# Editing an antibody against a Vagococcus thioredoxin-like protein

The target is a thioredoxin-like fold domain-containing protein from Vagococcus.

Target sequence: MNMGMTEVDTTKVDNNLGIIYGSDSAPVTIIEYINLRCPYCKQWWDERSPLIDKYVAEGKVKQVIKLFDKEKESLQRGNVMHQYVPNNMTAKEAIAKIYDTQDQWGDLSLDGVAEFAVNKLGLDRQPETESMTKKIAEECKENGVFFIPTMVINDHVFDQKISDEDLVSLLEKK

Starting antibody Fv: VH: QITLKESGPTLVKPTQTLTLTCTVSGFSLTDYSVHWIRQPPGKALEWLGVISKHGDKNYNAAFMSRLTITKDNSKNQVVLTMNNMDPVDTATYYCARLNPGRRGFKYWGQGTLVTVSS VL: DIQMTQSPSSLSASVGDRVTITCKASQDIDFLLAWYQQKPGKAPKLLIYDASNRATGVPDRFSGSGYGTDFTFTISSLQPEDIATYFCQQNYYYPYTFGQGTKLEIK

Structure prediction before any mutation:
């Protein structure tokens, strides 16, 4: 269990701020605070996306992906990559490419990361993303989300170490 | 109106078990975690552990073998149990709460001094 | 465990003086640091959270700064009621740990 998770104010989580998959009418909403340079966020993505995608496709889960710009120097490279994720139905394809190549761009200079995004991944800078990621960072200051990955379902806050059994229990809750 | 108050014995003999109760008011234990922190006379504060709003517990490894934290949401009570007390465990014991999203202990009980001696 | 080392251990200053206390973490804690005031026989009072944010009701003369491992707490103009022990606390990960404190006296 990630330390500090018990101190998150779940009443200050905006279910409409981020990249959204699934229906607003879905009975369960999962919020995912991630940074694209974080290895544990990649682990969560690689291991759990098939399960979550299934629930989203079945109309049972609304997924809100929040790309969280971090101040820590090593994670600032992820902040650069966040600017190359489109806010539309192709976002997951971009995120998958970014995570699959994390070891190639994760230690480049900030300019090198931007060049990698364009030249190696074929991604375009997204002009609206700066406003979105700024609002996400401001939300985290207000609600106390600090560690990544952090997931929220209702008033439950957890990280990538959640068991499959407990995760399924939360995703199927009405 | 948020309050926390520690109660229990003030004198405990070595090897005995300490039980302290934190009674809270002005908030629900289903909405907030409660932490136990102690301060030996003249020394730094020591964090002992936490029980979350969902009942999950995290203990300081230094005390883990003899420490238990439980709660009763309906009674507004959080209970600290510490086995095998020793004179070095003489301290003022506090229960405390943070505001969610504010990463610091805003609300503290008045504390209770527990003396461990024969 | 993350060790928190304060400097100085004690300090004597005059009313109106600027007072600076430092706190060093044994490893990177980003900005997850709080400062407390404690008067004899009383519970600690939160002054600063997240390195630089004043808690509600805390006077402007109290401020904090820092990131990573090196943190500073400042009283811009010392007042008579500021006689207390001041200490830092990291809340980066468990166990939360506290500095040994700086005892502030007014000359």
């Amino acid at each position: 269990m990630n330390m500090g998770m018990t101190e998150v104010d779940t009443t200050k989580v905006d279910n409409n701020l981020g990249i959204i998959y699934g229906s607003d009418s879905a009975p369960v909403t999962i919020i995912e605070y991630i940074n694209l340079r974080c290895p544990y966020c990649k682990q969560w993505w690689d291991e759990r996306s098939p399960l979550i995608d299934k629930y989203v496709a079945e109309g049972k889960v609304k997924q809100v992906i929040k790309l969280f710009d971090k101040e820590k120097e090593s994670l600032q490279r992820g902040n650069v990559m966040h600017q190359y994720v489109p806010n539309n139905m192709t976002a997951k394809e971009a995120i998958a490419k970014i995570y699959d190549t994390q070891d190639q761009w994760g230690d480049l200079s900030l300019d090198g990361v931007a060049e990698f995004a364009v030249n190696k991944l074929g991604l375009d800078r997204q002009p609206e993303t700066e406003s979105m990621t700024k609002k996400i960072a401001e939300e985290c200051k207000e609600n106390g989300v600090f560690f990544i990955p952090t997931m929220v379902i209702n008033d439950h806050v957890f990280d990538q170490k959640i068991s499959d059994e407990d995760l399924v229990s939360l995703l199927e809750k009405k | 109106q948020i309050t926390l108050k520690e109660s229990g014995p003030t004198l405990v003999k070595p090897t005995q078990t300490l039980t302290l109760t934190c009674t809270v008011s002005g908030f629900s234990l289903t909405d907030y975690s409660v932490h136990w922190i102690r301060q030996p006379p003249g020394k730094a504060l020591e964090w002992l552990g936490v029980i979350s709003k969902h009942g999950d517990k995290n203990y300081n490894a230094a005390f883990m073998s003899r420490l238990t934290i439980t709660k009763d949401n309906s009674k507004n009570q959080v209970v600290l149990t510490m086995n095998n007390m020793d004179p070095v465990d003489t301290a003022t014991y506090y229960c405390a709460r943070l505001n969610p999203g504010r990463r610091g202990f805003k609300y503290w009980g008045q504390g209770t001094l527990v003396t461990v001696s024969s | 465990d993350i060790q928190m080392t304060q400097s100085p251990s004690s300090l004597s200053a005059s009313v109106g003086d600027r007072v600076t206390i430092t706190c060093k973490a044994s490893q990177d804690i980003d900005f997850l640091l709080a400062w407390y005031q404690q008067k004899p026989g009383k519970a600690p009072k939160l002054l600063i959270y997240d390195a630089s944010n004043r808690a509600t009701g805390v006077p402007d003369r109290f401020s904090g700064s820092g990131y990573g491992t090196d943190f500073t707490f400042t009283i811009s103009s010392l007042q008579p009621e500021d006689i207390a022990t001041y200490f830092c606390q990291q809340n980066y990960y468990y166990p939360y740990t506290f500095g040994q404190g700086t005892k502030l006296e007014i000359k």

The site consists mostly of loops, including the target's Met3, Glu7, Phe146, Phe147 and Asp155. Antibody residues carry H: or L: for the heavy or light chain, numbered sequentially along each; target residues have no prefix. All structures and effects on binding are computed, not measured. Each variant is built on and compared with the template, the best design so far.

## L:tyrosine 94 to phenylalanine

Q: L:Tyr94, in CDR-L3, rests against Met3. What does phenylalanine here do to binding?

A: It weakens predicted binding, so the template stays. No reliable pose emerges, but the missing hydroxyl may matter.

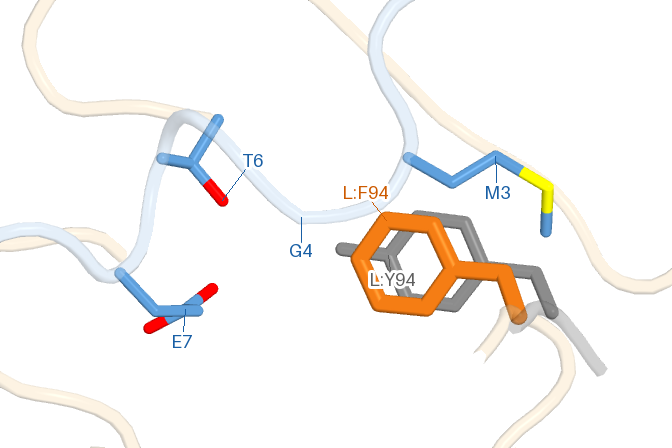
L:tyrosine 94 to phenylalanine near Met3 and Glu7, with the old side chain gray, the new one orange and target residues blue. Each close-up shows one of several predicted models, with close polar atoms joined by dashes; the text goes by what most predictions agree on, which may be fewer bonds.

## L:tyrosine 93 to tryptophan

Q: Neighbouring L:Tyr93 also touches Met3. Is tryptophan a favourable replacement?

A: No, it is predicted to be unfavourable and is dropped. Its placement is uncertain; the larger ring may be hard to accommodate.

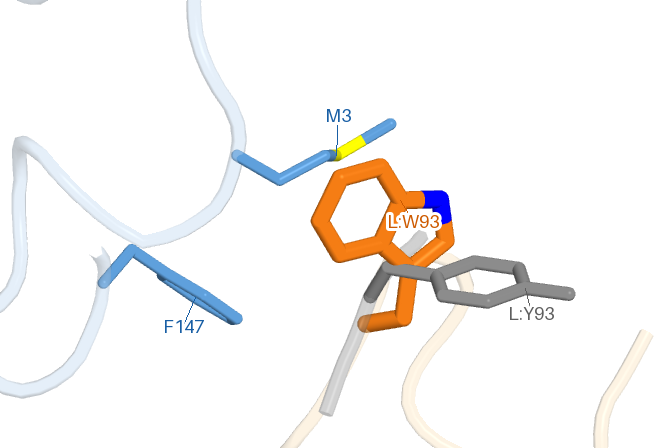
L:tyrosine 93 to tryptophan near Met3 and Phe147.

## H:histidine 35 to alanine and H:arginine 103 to valine

Q: H:His35 in CDR-H1 hydrogen-bonds to Glu7, and H:Arg103 in CDR-H3 lies against Gly144. Is the effect of alanine and valine, respectively, positive, negative or null?

A: Strongly negative for predicted affinity, and neither is kept. Both remove polar groups, but without a dependable pose or separate variants, neither can take the blame.

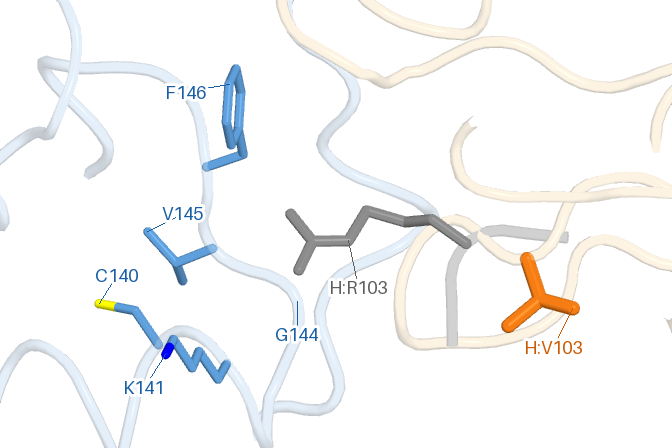
H:arginine 103 to valine near Lys141 and Gly144.

## H:proline 100 to histidine and L:tyrosine 92 to phenylalanine

Q: H:Pro100 in CDR-H3 meets Asp9, while L:Tyr92 in CDR-L3 meets Phe146 and Phe147. Would histidine and phenylalanine there be a gain or a loss?

A: A large predicted loss, so both are dropped. The new contacts are unclear; either altered loop shape or the lost hydroxyl could be responsible.

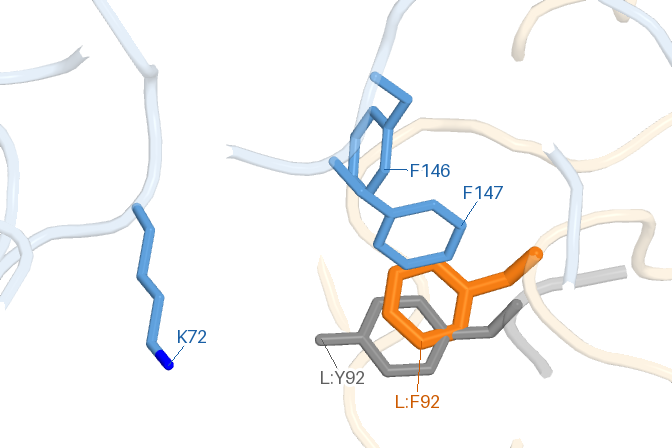
L:tyrosine 92 to phenylalanine near Phe146 and Phe147.

## H:arginine 103 to aspartate

Q: Would the antibody bind better or worse with aspartate replacing H:Arg103 against Gly144?

A: Far worse, by prediction, and the template stands. No pose is trustworthy, though a negative charge may be unwelcome near the target's Glu142 and backbone carbonyls.

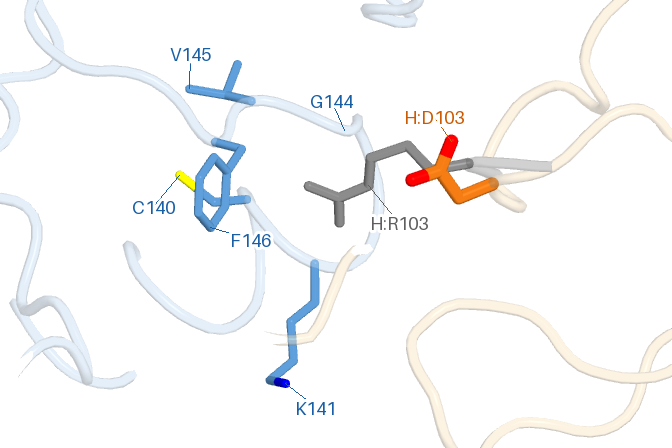
H:arginine 103 to aspartate, overlaid on the earlier pose near Lys141 and Gly144.

## H:glycine 101 to tyrosine

Q: H:Gly101 in CDR-H3 shares a backbone-to-backbone hydrogen bond with Glu7. Is the tyrosine variant a poorer binder than the template?

A: Yes, it is predicted to be much poorer, so glycine stays. The pose is unresolved, but the loop may need glycine's small size or unusual backbone freedom.

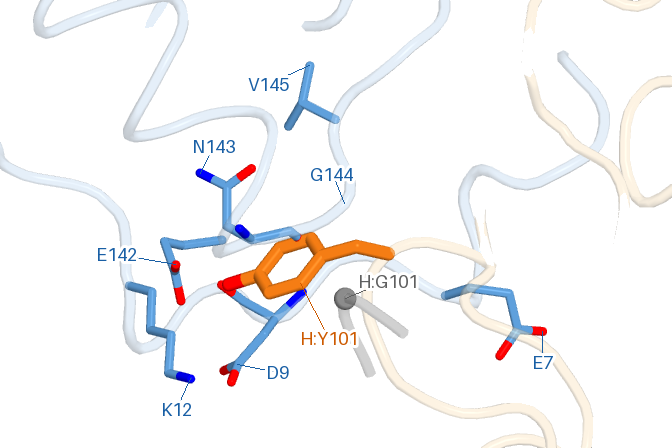
H:glycine 101 to tyrosine, overlaid on the earlier pose near Glu7 and Asn143.

## L:tyrosine 94 to leucine

Q: What does leucine do to binding in place of L:Tyr94, which touches Met3?

A: It sharply weakens predicted binding and is discarded. No contacts can be assigned, but alongside the phenylalanine result, this suggests that both ring and hydroxyl contribute.

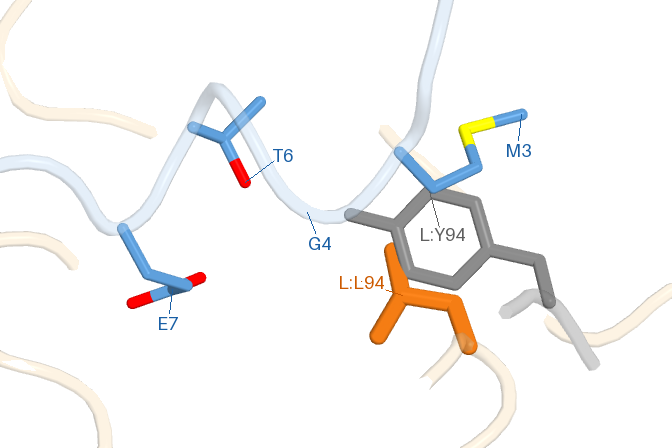
L:tyrosine 94 to leucine near Met3 and Glu7.

## H:arginine 103 to lysine

Q: H:Arg103 lies against Gly144. Could you say whether lysine is a favourable replacement?

A: Yes, it is favourable for predicted binding, and this variant becomes the template. H:Lys103 hydrogen-bonds to the Lys141 backbone and leans on Glu142. Other hydrogen bonds appear, from H:Arg102 to the Gly144 backbone, L:Tyr67 to Glu71 and L:Tyr94 to Glu7. Given the aspartate result, this spot probably suits a positive charge, with lysine's smaller tip fitting better.

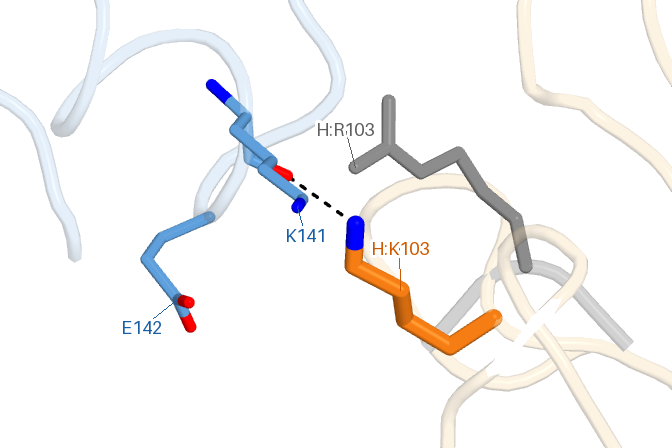
H:arginine 103 to lysine near Lys141 and Glu142, with the old binder overlaid on the new pose.

## H:glycine 101 to asparagine and L:tyrosine 93 to arginine

Q: H:Gly101 bonds to the Glu7 backbone, and L:Tyr93 touches Met3. Is the effect of asparagine and arginine there positive, negative or null?

A: Strongly negative for computed affinity; neither is kept. No reliable pose explains it. The earlier tyrosine variant makes losing glycine a suspect, but arginine may contribute too.

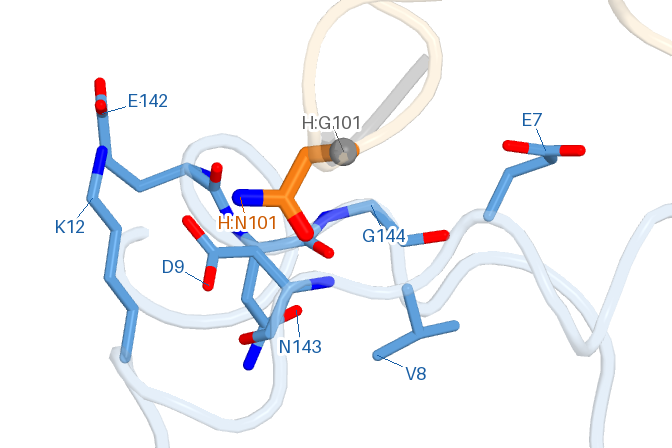
H:glycine 101 to asparagine, overlaid on the earlier pose near Glu7 and Asp9.

## H:glycine 101 to serine and L:phenylalanine 31 to tyrosine

Q: H:Gly101 holds the Glu7 backbone, and L:Phe31 in CDR-L1 now touches Lys141. Would serine and tyrosine there be a gain or a loss?

A: A large predicted loss, leaving the template unchanged. Even serine may be too much for this loop, though the pose is uncertain and the edits cannot be separated.

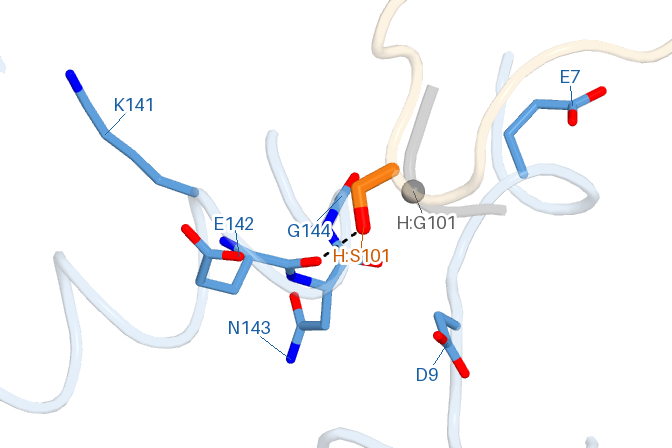
H:glycine 101 to serine near Glu7 and Asn143.

## L:aspartate 30 to glutamate

Q: L:Asp30 in CDR-L1 sits against Phe146. Would the antibody bind better or worse with glutamate?

A: Neither; binding is expected to be similar, so aspartate stays. The longer side chain forms a salt bridge with Lys70, perhaps offset by the cost of restraining it.

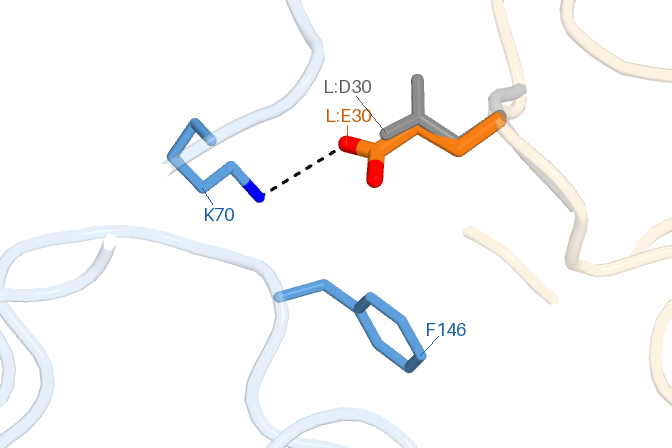
L:aspartate 30 to glutamate near Lys70 and Phe146.

## H:aspartate 31 to lysine

Q: H:Asp31 in CDR-H1 has no consistent contact with the target. Is the lysine variant a poorer binder?

A: No, it is predicted to be equivalent, and the template stands. Lysine finds no lasting partner either, which probably explains why reversing the charge matters little.

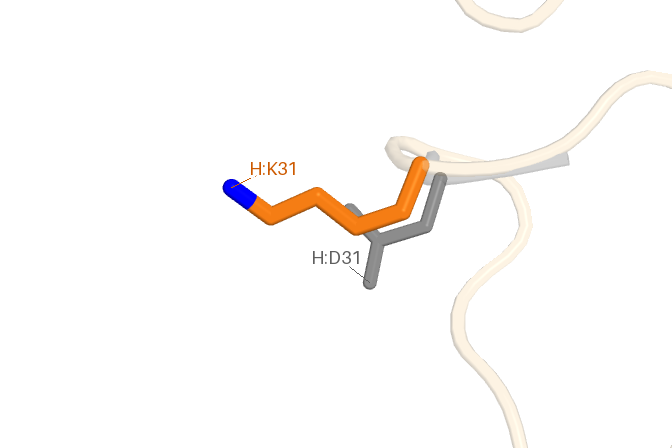
H:aspartate 31 to lysine, with no target residue close enough to draw.

## H:leucine 98 to methionine

Q: H:Leu98 in CDR-H3 rests against Glu7. What does methionine here do to binding?

A: Nothing notable; predicted binding holds steady and leucine stays. Methionine keeps the Glu7 contact, and H:Arg102 settles against Gly144. Either nonpolar side chain seems adequate.

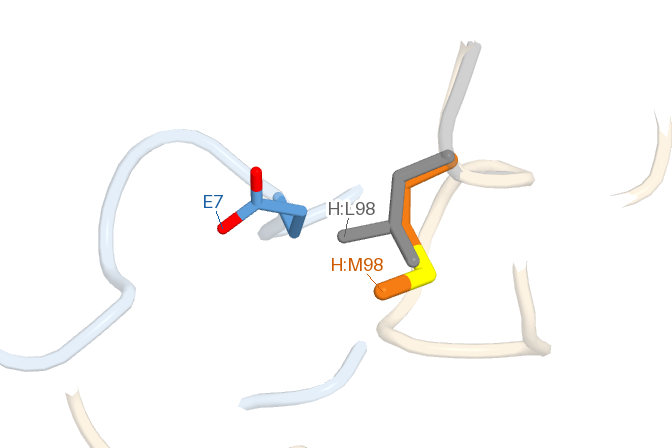
H:leucine 98 to methionine beside Glu7.

## L:tyrosine 93 to methionine

Q: Is methionine a favourable replacement for L:Tyr93 against Met3?

A: It is predicted to be neutral, so tyrosine stays. Methionine also touches Met3, and its flexible chain may adapt where tryptophan's rigid bulk cannot.

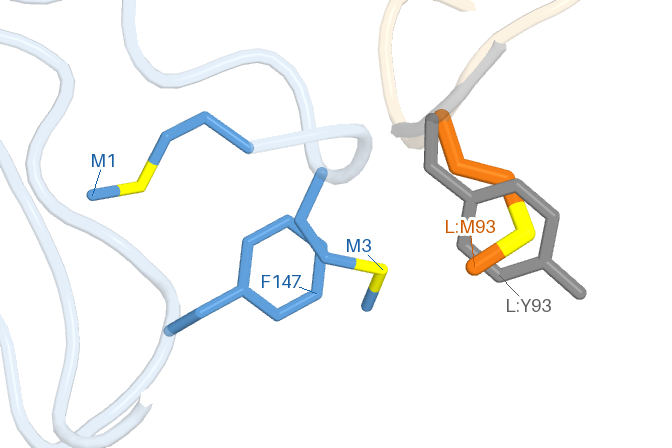
L:tyrosine 93 to methionine near Met1, Met3 and Phe147.

## L:leucine 32 to proline

Q: L:Leu32 in CDR-L1 contacts Phe146. Is the effect of proline positive, negative or null?

A: Strongly positive for predicted affinity, giving a new template. Proline still contacts Phe146. H:Arg102 trades packing against Phe147 for Gly144, and L:Tyr94 loses a hydrogen bond to Thr6. These contacts do not explain so large a gain; proline may stiffen the loop in a suitable shape.

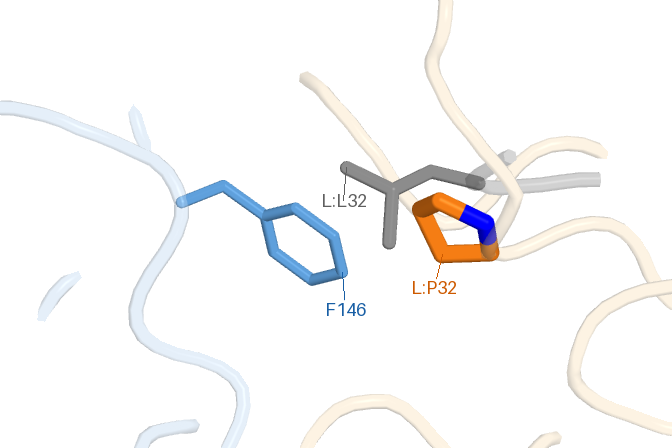
L:leucine 32 to proline beside Phe146.

## L:tyrosine 94 to asparagine

Q: L:Tyr94 now touches Asn2 and Gly4, pairs backbones with Asn2 and hydrogen-bonds to Glu7. Would asparagine be a gain or a loss?

A: A large predicted loss, so tyrosine stays. Asparagine only grazes Met3 and Gly4. Hydrogen bonds also vanish from H:Ser33 and H:His35 to Glu7, and from H:Arg102 to the Met3 backbone. Tyrosine plausibly holds this target segment in place for both chains.

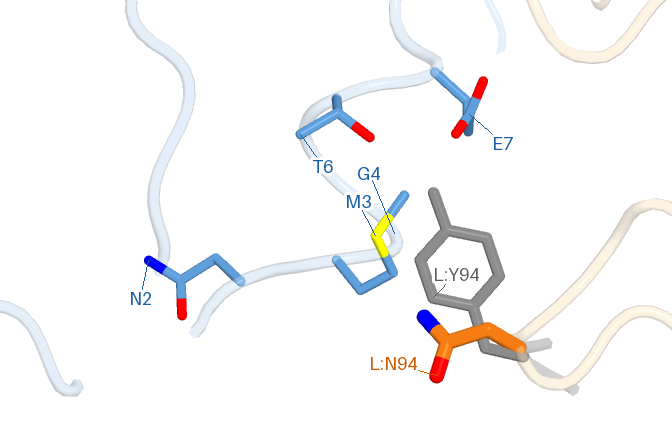
L:tyrosine 94 to asparagine near Asn2, Met3, Gly4 and Glu7.

## H:arginine 102 to glycine and L:phenylalanine 31 to leucine

Q: H:Arg102 in CDR-H3 hydrogen-bonds to the backbones of Met3, Gly4 and Gly144 and lies against Gly144 and Phe146. L:Phe31 touches Lys141 and Phe146. Would the antibody bind better or worse with glycine and leucine, respectively?

A: Better, by prediction, and both edits are kept. H:Gly102 only brushes Glu7, while L:Leu31 retains the Phe146 contact. The pose shifts: H:Lys53 gains a salt bridge with Asp155, H:Asp56 hydrogen-bonds to His156, and H:His35 presses against Glu7. H:Ser52 leaves Thr6, and the bonds from H:His54 and H:Gly101 to the Asp155 and Glu7 backbones disappear. Smaller side chains may let the antibody seat differently, but neither edit can be credited alone.

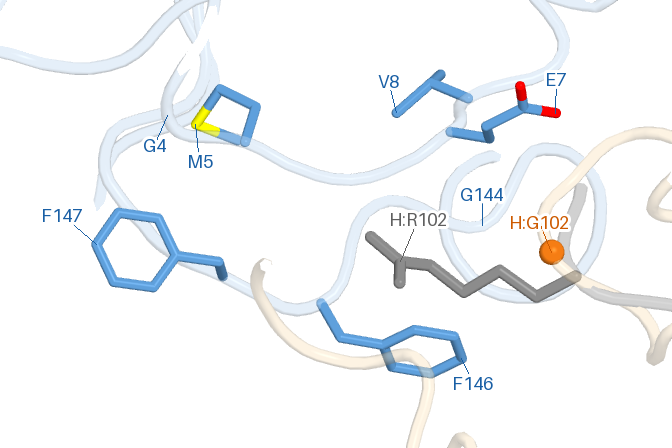
H:arginine 102 to glycine near Glu7, Gly144 and Phe146.

## What this target wants from a binder

The best design combines H:Gly102, H:Lys103, L:Leu31 and L:Pro32. It is predicted to bind far better than the start, with a confidently modelled interface.

Final sequence: VH: QITLKESGPTLVKPTQTLTLTCTVSGFSLTDYSVHWIRQPPGKALEWLGVISKHGDKNYNAAFMSRLTITKDNSKNQVVLTMNNMDPVDTATYYCARLNPGGKGFKYWGQGTLVTVSS VL: DIQMTQSPSSLSASVGDRVTITCKASQDIDLPLAWYQQKPGKAPKLLIYDASNRATGVPDRFSGSGYGTDFTFTISSLQPEDIATYFCQQNYYYPYTFGQGTKLEIK

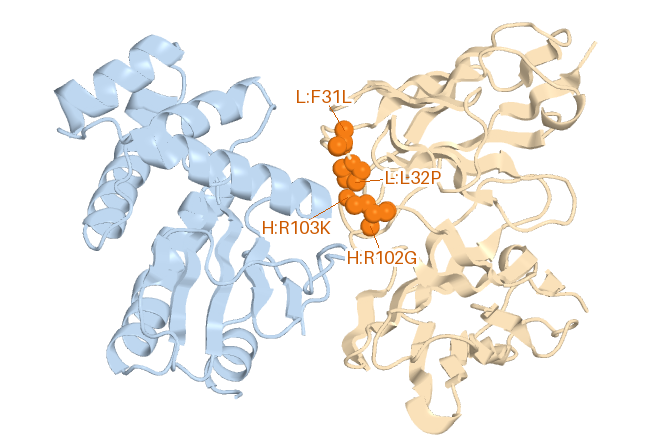
The final complex, with the target pale blue, the binder pale orange and side chains that differ from the start as orange spheres.

The predictions favour hydrogen-bonding partners along Thr6 and Glu7, supplied by H:Ser33, H:His35 and L:Tyr96. Beside them, L:Tyr94 lies along Gly4 to Thr6 and outranks every replacement tried. Around Phe146 and Phe147, they favour nonpolar and aromatic packing from L:Leu31, L:Pro32, L:Tyr92 and L:Tyr93, with proline giving the largest gain. Charged side chains complete the modelled interface: H:Lys103 at the Lys141 backbone, H:Lys53 at Asp155, H:Asp56 at His156 and L:Asp30 at Lys70.

Where tested, the predictions tolerate methionine at H:98 or L:93, glutamate at L:30 and lysine at H:31. They argue against aspartate at H:103, tryptophan at L:93 and replacing L:Tyr94. They also favour keeping H:Gly101, although only tyrosine is tested there alone.